# Designing a minibinder for an Asp23/Gls24 family protein

How does a small protein grip a surface where greasy side chains lie among polar backbone groups? It must cover the former without leaving the latter short of hydrogen bonds. That is the problem posed by this Asp23/Gls24 family envelope stress response protein from Syntrophomonadaceae.

Target sequence: MHKITDTEIGIIQVSKEVIQTIAGLAAVDCYGLVGMVSQDLQTGISSILGRENVRKGVDVHYTEQGFVIDLYVMMGYGIKIKEVASSVIQKVTYVLRHTAGIPVAAVNVNVKGVKVPGNR

Starting binder, 79 residues: GLEILEMKKEYLVAKLEVINEYGYLLTAIITMRRDATDEEMKEFIAEALRDLLAQNIDEVADEAVKIIKKAIKEYDESN

Predicted starting complex, target first:
């Protein structure tokens, strides 16, 4: 459980899954992403996640400076990868810090692949 | 829904579970002073959970306050 609010009234804590969900949903709405992906550790194959499972493409751990968020994504073909990654970092950082009150140390975007057009 | 997990003389602990529009179960644990006003409780819960629930945050906070206040009254009447 992770504390998201600490005031004189009280404390509110959320599970890691809630943080993963918020981050994943913020990320998948960014232009240029095909979606979040997970990797099968046995095979190494990455799978595009449905919106109901986006949290599986997000790793969350914390440091003295705040939460470190690792995102695993698939980019669209012909997309400016660096610009999209920067936009995702900014969006997820903003959502976590300013609307959910979570201290964020870093957001890392791990591009696992690029979707090829006209092909599967 | 909200479930009271612990009721003490000075504070309470509750579990809030909400299913969002995508079917995710979102769980929060709330530890708070019992002596907050209805409005203080509502603002505390609503502000903290605004982006977690994505919808009807004021309505969820209102329902939570009603449940909490009822539980406090019942506890005090029994003790």

All structures and binding changes here are computed, not measured. Each round mutates the incumbent, the best binder so far, and is judged against it.

## Leucine 26 to arginine

Q: The binder's strand residue Leu26 rests on target Val18 and Thr21. What is arginine likely to do to binding?

A: Likely diminish it. No reliable pose emerges, but burying a charge against valine is probably costly.

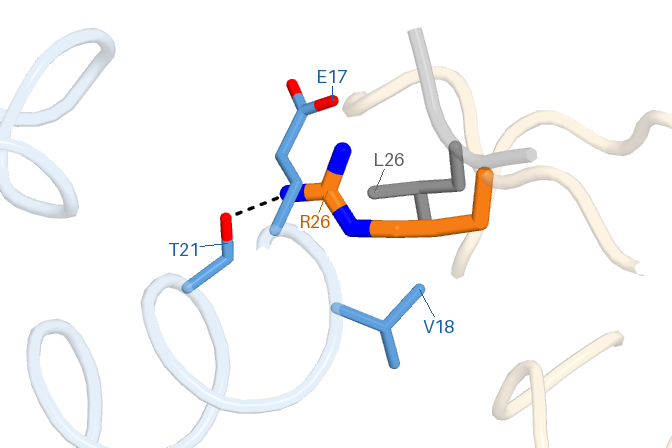
Leucine 26 to arginine near target Glu17, Val18 and Thr21, with the old side chain gray, the new orange and target residues blue. Throughout, dashed lines are the polar contacts of just the one model drawn; the text goes by what most predictions agree on, which may be fewer bonds.

## Leucine 26 to histidine, arginine 33 to histidine

Q: Besides Leu26, the binder's strand carries Arg33, which touches target Ile9 and hydrogen-bonds to the Glu8 and Ile9 backbones. Is predicted binding impaired by histidine at both positions?

A: No, it is preserved, and the incumbent stays. His26 covers the same patch, perhaps tolerated because histidine can be neutral. His33 loses the Glu8 bond but holds on to Ile9.

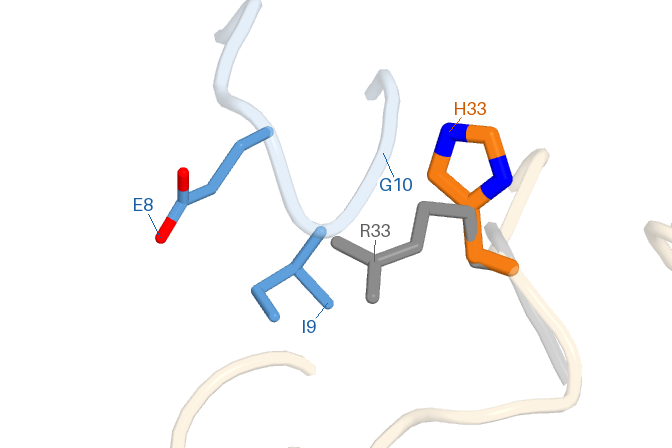
Arginine 33 to histidine beside target Glu8, Ile9 and Gly10.

## Tyrosine 24 to tryptophan

Q: The binder's strand residue Tyr24 touches target Thr21 and the stretch from Arg51 to Arg55, hydrogen-bonding to that stretch's backbone. Briefly: tryptophan and predicted binding?

A: No real effect, so tyrosine stays. The pose is too uncertain to show how tryptophan compensates.

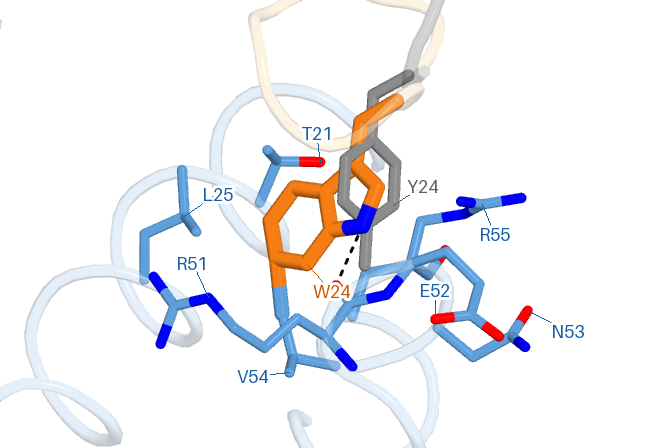
Tyrosine 24 to tryptophan near target Thr21, Leu25 and Arg51 through Arg55.

## Phenylalanine 44 to tryptophan, alanine 48 to tyrosine

Q: On the binder's first helix, Phe44 covers target Thr5 and Ile9 through Ile12, while Ala48 meets Thr5 and Ile12. Is predicted binding enhanced by tryptophan and tyrosine, respectively?

A: No, diminished, with no trustworthy pose. Crowding is plausible, though either ring could be responsible.

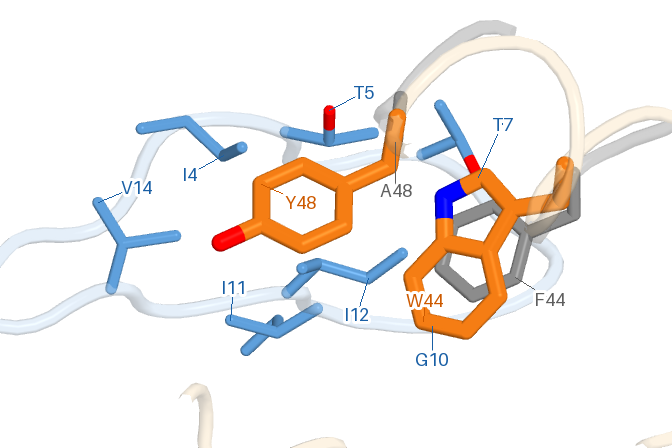
Phenylalanine 44 to tryptophan and alanine 48 to tyrosine, overlaid on the earlier pose near target Thr5, Ile11 and Ile12.

## Isoleucine 30 to tryptophan

Q: The binder's strand residue Ile30 leans on target Ile12. Does tryptophan tend to improve or spoil binding?

A: It is predicted to spoil it. The pose is uncertain, but the double ring may not fit between the strands.

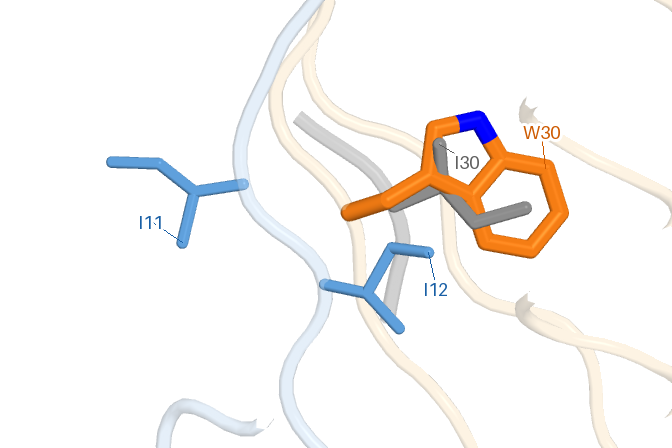
Isoleucine 30 to tryptophan beside target Ile11 and Ile12.

## Isoleucine 30 to phenylalanine

Q: What is phenylalanine in place of Ile30, against the same target Ile12, likely to do to binding?

A: Likely diminish it, again without a dependable pose. Together, the two aromatics suggest that this position prefers a compact, branched side chain.

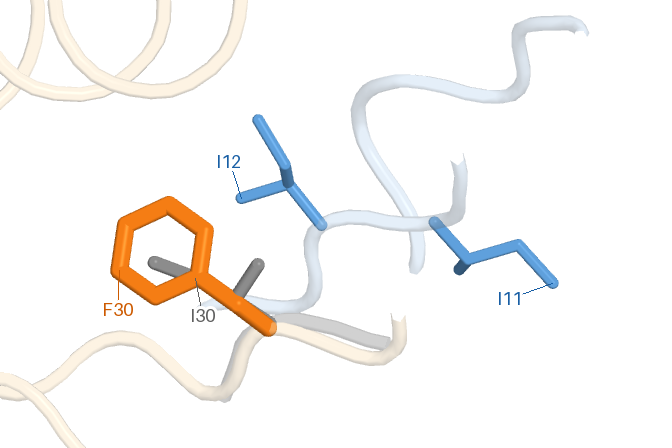
Isoleucine 30 to phenylalanine beside target Ile11 and Ile12.

## Isoleucine 29 to valine

Q: The binder's strand residue Ile29 touches target Met1 and pairs backbones with Gln13. Is predicted binding impaired by valine?

A: No, it is preserved, and Ile29 stays. The pose is unresolved, but valine shares isoleucine's strand-friendly branching at the beta carbon, which may suffice.

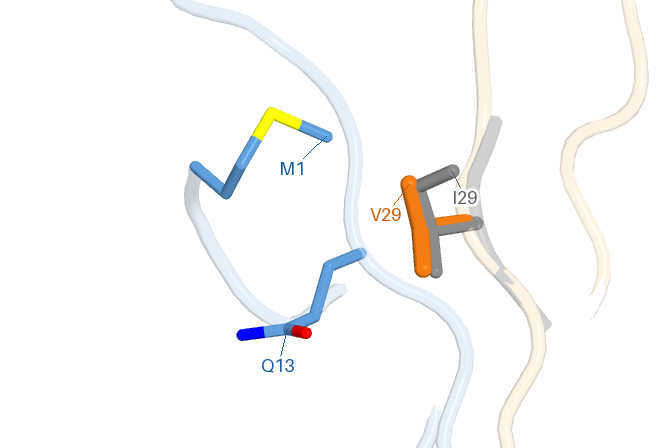
Isoleucine 29 to valine near target Met1 and Gln13.

## Alanine 48 to valine

Q: The binder's helical Ala48 sits against target Thr5 and Ile12. Briefly: valine and predicted binding?

A: Essentially no effect, so alanine stays. Val48 keeps only Ile12, and neighboring contacts shift. Modest bulk seems tolerated but unrewarded.

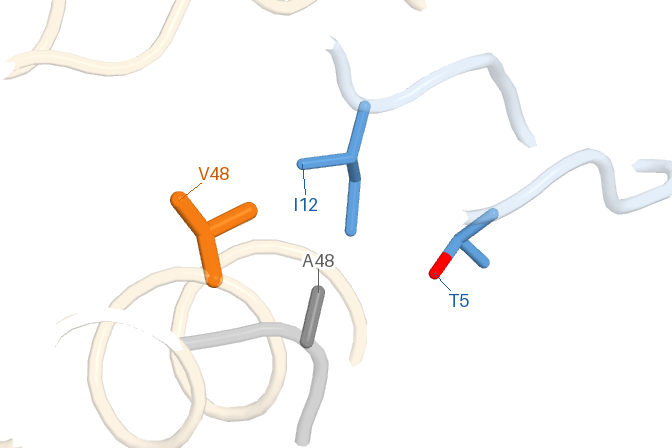
Alanine 48 to valine near target Thr5 and Ile12.

## Glutamate 40 to glutamine

Q: The binder's helical Glu40 lies against target Ile9. Is predicted binding enhanced by glutamine?

A: Yes, enhanced, making this the incumbent. Gln40 still touches Ile9, although a few contacts elsewhere lapse. Shedding a charge beside that greasy residue, near the target's acidic Glu8, may explain the gain.

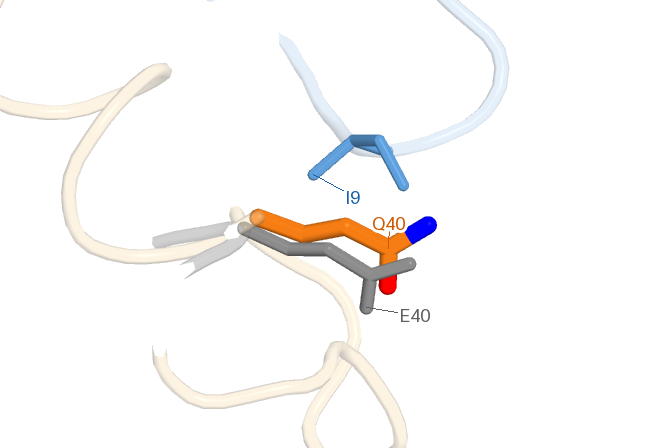
Glutamate 40 to glutamine beside target Ile9.

## Aspartate 51 to isoleucine

Q: The binder's helical Asp51 now meets target Ile4 and Ala100. Does isoleucine tend to improve or spoil binding?

A: It is predicted to improve it, and the mutation is kept. The partners are unchanged, but hydrocarbon probably suits them better than a carboxylate, which is costly to strip of water.

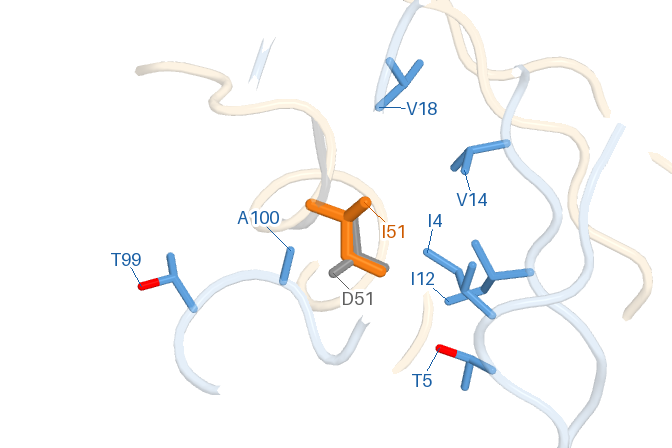
Aspartate 51 to isoleucine among target Ile4, Ile12, Thr99 and Ala100.

## Isoleucine 29 to leucine

Q: What is leucine in place of the binder's Ile29, with its target partners Met1 and Gln13, likely to do to binding?

A: Likely diminish it greatly. No credible pose shows why. Since valine is tolerated, beta branching may matter more than size, perhaps by steadying the paired strand.

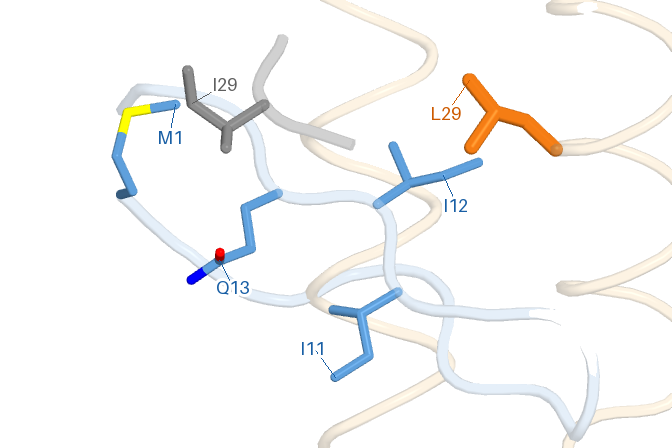
Isoleucine 29 to leucine, overlaid on the earlier pose near target Met1 and Gln13.

## Leucine 52 to tyrosine

Q: Leu52, on the binder's first helix, touches target Val18. Is predicted binding impaired by tyrosine?

A: Yes, impaired. Tyr52 reaches target Val14 as well, but the binder's Leu53 loses target Ile22. The ring may displace its neighbor.

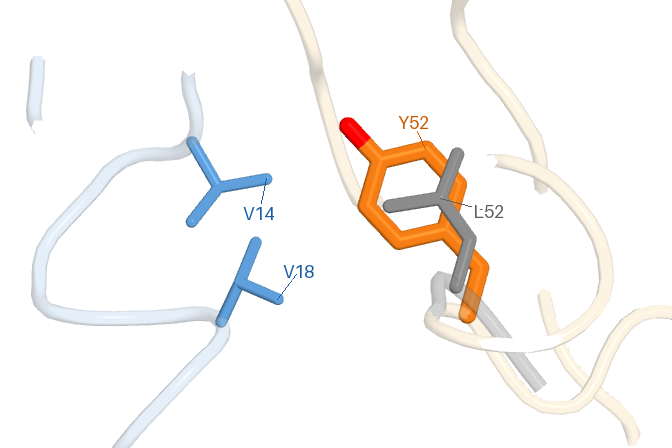
Leucine 52 to tyrosine near target Val14 and Val18.

## Phenylalanine 44 to leucine, glutamate 47 to tyrosine

Q: On the binder's helix, Phe44 spans target Thr5 and Ile9 through Ile12, and Glu47 touches Ile12. Briefly: leucine at 44, tyrosine at 47, and predicted binding?

A: No appreciable effect, so neither is kept. Leu44 gives up Thr5 and Ile11, while Tyr47 adds Thr5. The changes may offset each other.

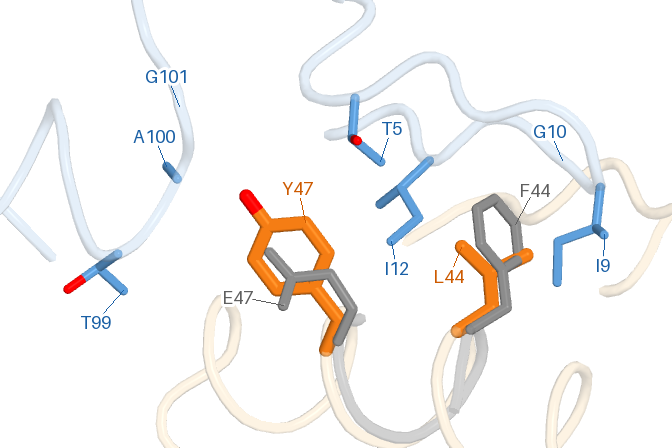
Phenylalanine 44 to leucine and glutamate 47 to tyrosine near target Thr5, Ile9 and Ile12.

## Threonine 27 to serine, glutamate 47 to lysine

Q: The binder's strand residue Thr27 grazes target Met1, Val14, Ser15 and Val18, while Glu47 meets Ile12. Is predicted binding enhanced by serine at 27 with lysine at 47?

A: Yes, enhanced, and both enter the incumbent. Ser27 only brushes Val14 and Val18, and Lys47 lies across Thr5 and Ile12. Lysine's long chain or positive charge may help, but neither mutation can be credited alone.

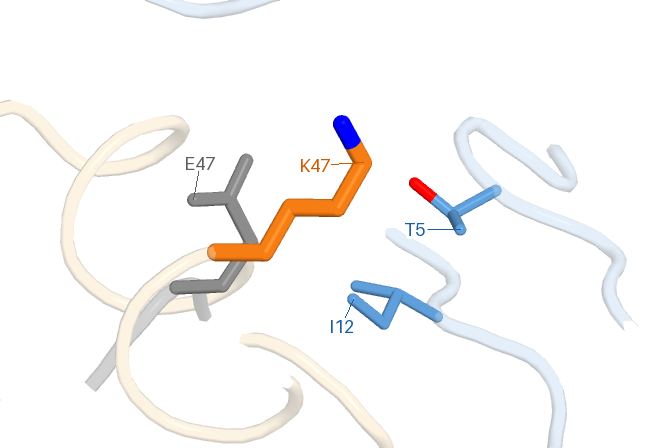
Glutamate 47 to lysine near target Thr5 and Ile12.

## Leucine 53 to alanine

Q: The binder's loop residue Leu53 nestles against target Ile22 and Thr99. Does alanine tend to improve or spoil binding?

A: It is predicted to spoil it. Ala53 scarcely reaches Ile22, probably leaving this patch on the target's helices underfilled.

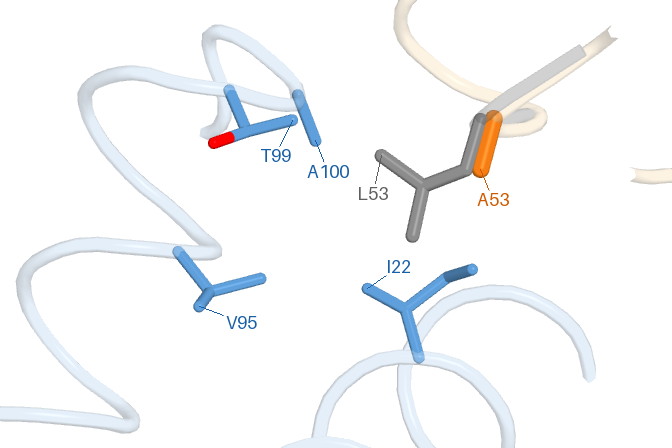
Leucine 53 to alanine near target Ile22, Val95, Thr99 and Ala100.

## Alanine 28 to isoleucine

Q: The binder's strand residue Ala28 skims target Ile12, Gln13 and Val14. What is isoleucine likely to do to binding?

A: Likely diminish it. Ile28 presses against Ile12 and Val14, but the binder's Leu26 loses target Val18 and Phe44 loses target Thr5. The bulk may wedge the surfaces apart.

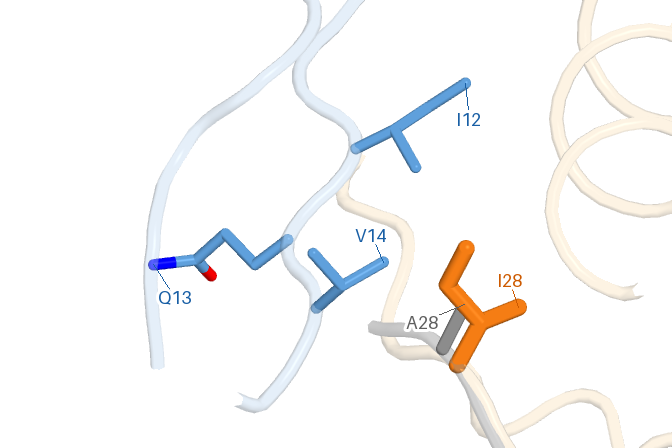
Alanine 28 to isoleucine beside target Ile12, Gln13 and Val14.

## Tyrosine 22 to valine, isoleucine 51 to valine

Q: The binder's loop residue Tyr22 touches target Leu25, and its Ile51 now meets target Ile4, Ile12 and Ile102. Is predicted binding impaired by valine at both positions?

A: Yes, impaired. Val22 keeps Leu25 and adds target Arg51, while Val51 keeps Ile4 but trades Ile12 and Ile102 for Ala100. Either smaller side chain could be burying too little surface.

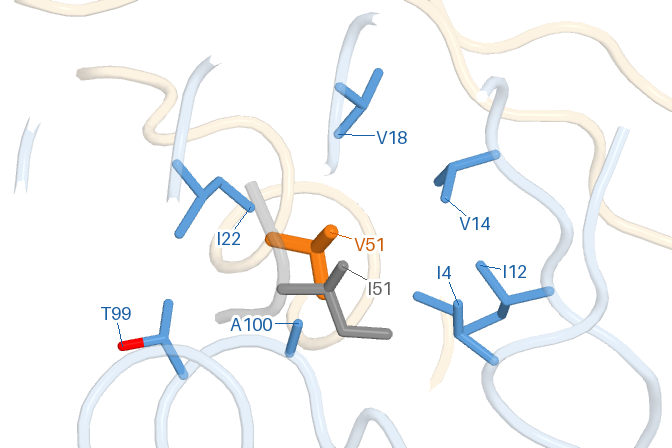
Isoleucine 51 to valine among target Ile4, Ile12, Thr99 and Ala100.

## Leucine 52 to alanine

Q: The binder's Leu52 now makes only light contact with target Val14, Val18 and Ile22. Briefly: alanine and predicted binding?

A: It impairs it severely. Ala52 has no lasting target contact, and the binder's Ile51 loses target Ile12. Given tyrosine's result too, leucine may be the size that supports its neighbors.

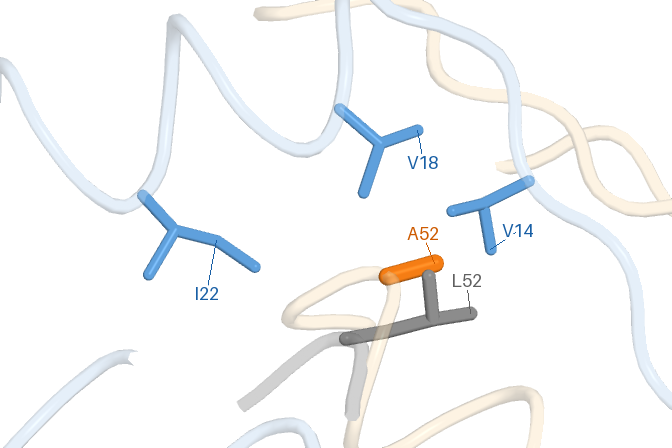
Leucine 52 to alanine near target Val14, Val18 and Ile22.

## The resulting binder

The best design carries threonine 27 to serine, glutamate 40 to glutamine, glutamate 47 to lysine and aspartate 51 to isoleucine. Its interface is confidently modelled, and its predicted binding is far better than the starting binder's.

Final sequence: GLEILEMKKEYLVAKLEVINEYGYLLSAIITMRRDATDEQMKEFIAKALRILLAQNIDEVADEAVKIIKKAIKEYDESN

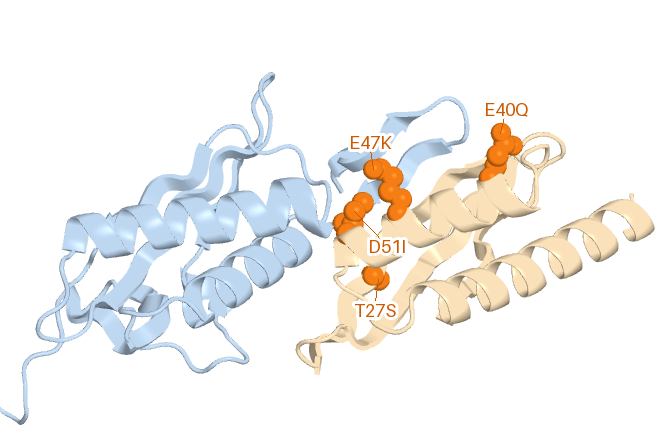
The final complex, with the target pale blue, the binder pale orange and side chains that differ from the start as orange spheres.

## What this target wants

The predictions favor a binder strand whose positions 29, 31 and 33 pair backbones with target Gln13, Ile11 and Ile9. Along it, they favor beta branching at 29, isoleucine over aromatics at 30, and a small residue at 28. Binder Leu26 covers target Val18 and Thr21, while Tyr22 and Tyr24 rest on target Leu25, with Tyr24 also bonding to the target's loop backbone.

On the binder's helix, the predictions favor neutral glutamine at 40 and isoleucine at 51 over acids facing greasy target residues. Phe44 and a small residue at 48 cover target Ile12, and Lys47 is favored in company with Ser27. Leucine suits both 52 and 53.

The changes they disfavor include arginine at 26, leucine at 29, large rings at 44 and 48 together, valines at 22 and 51 together, tyrosine at 52, and trimming 52 or 53 to alanine.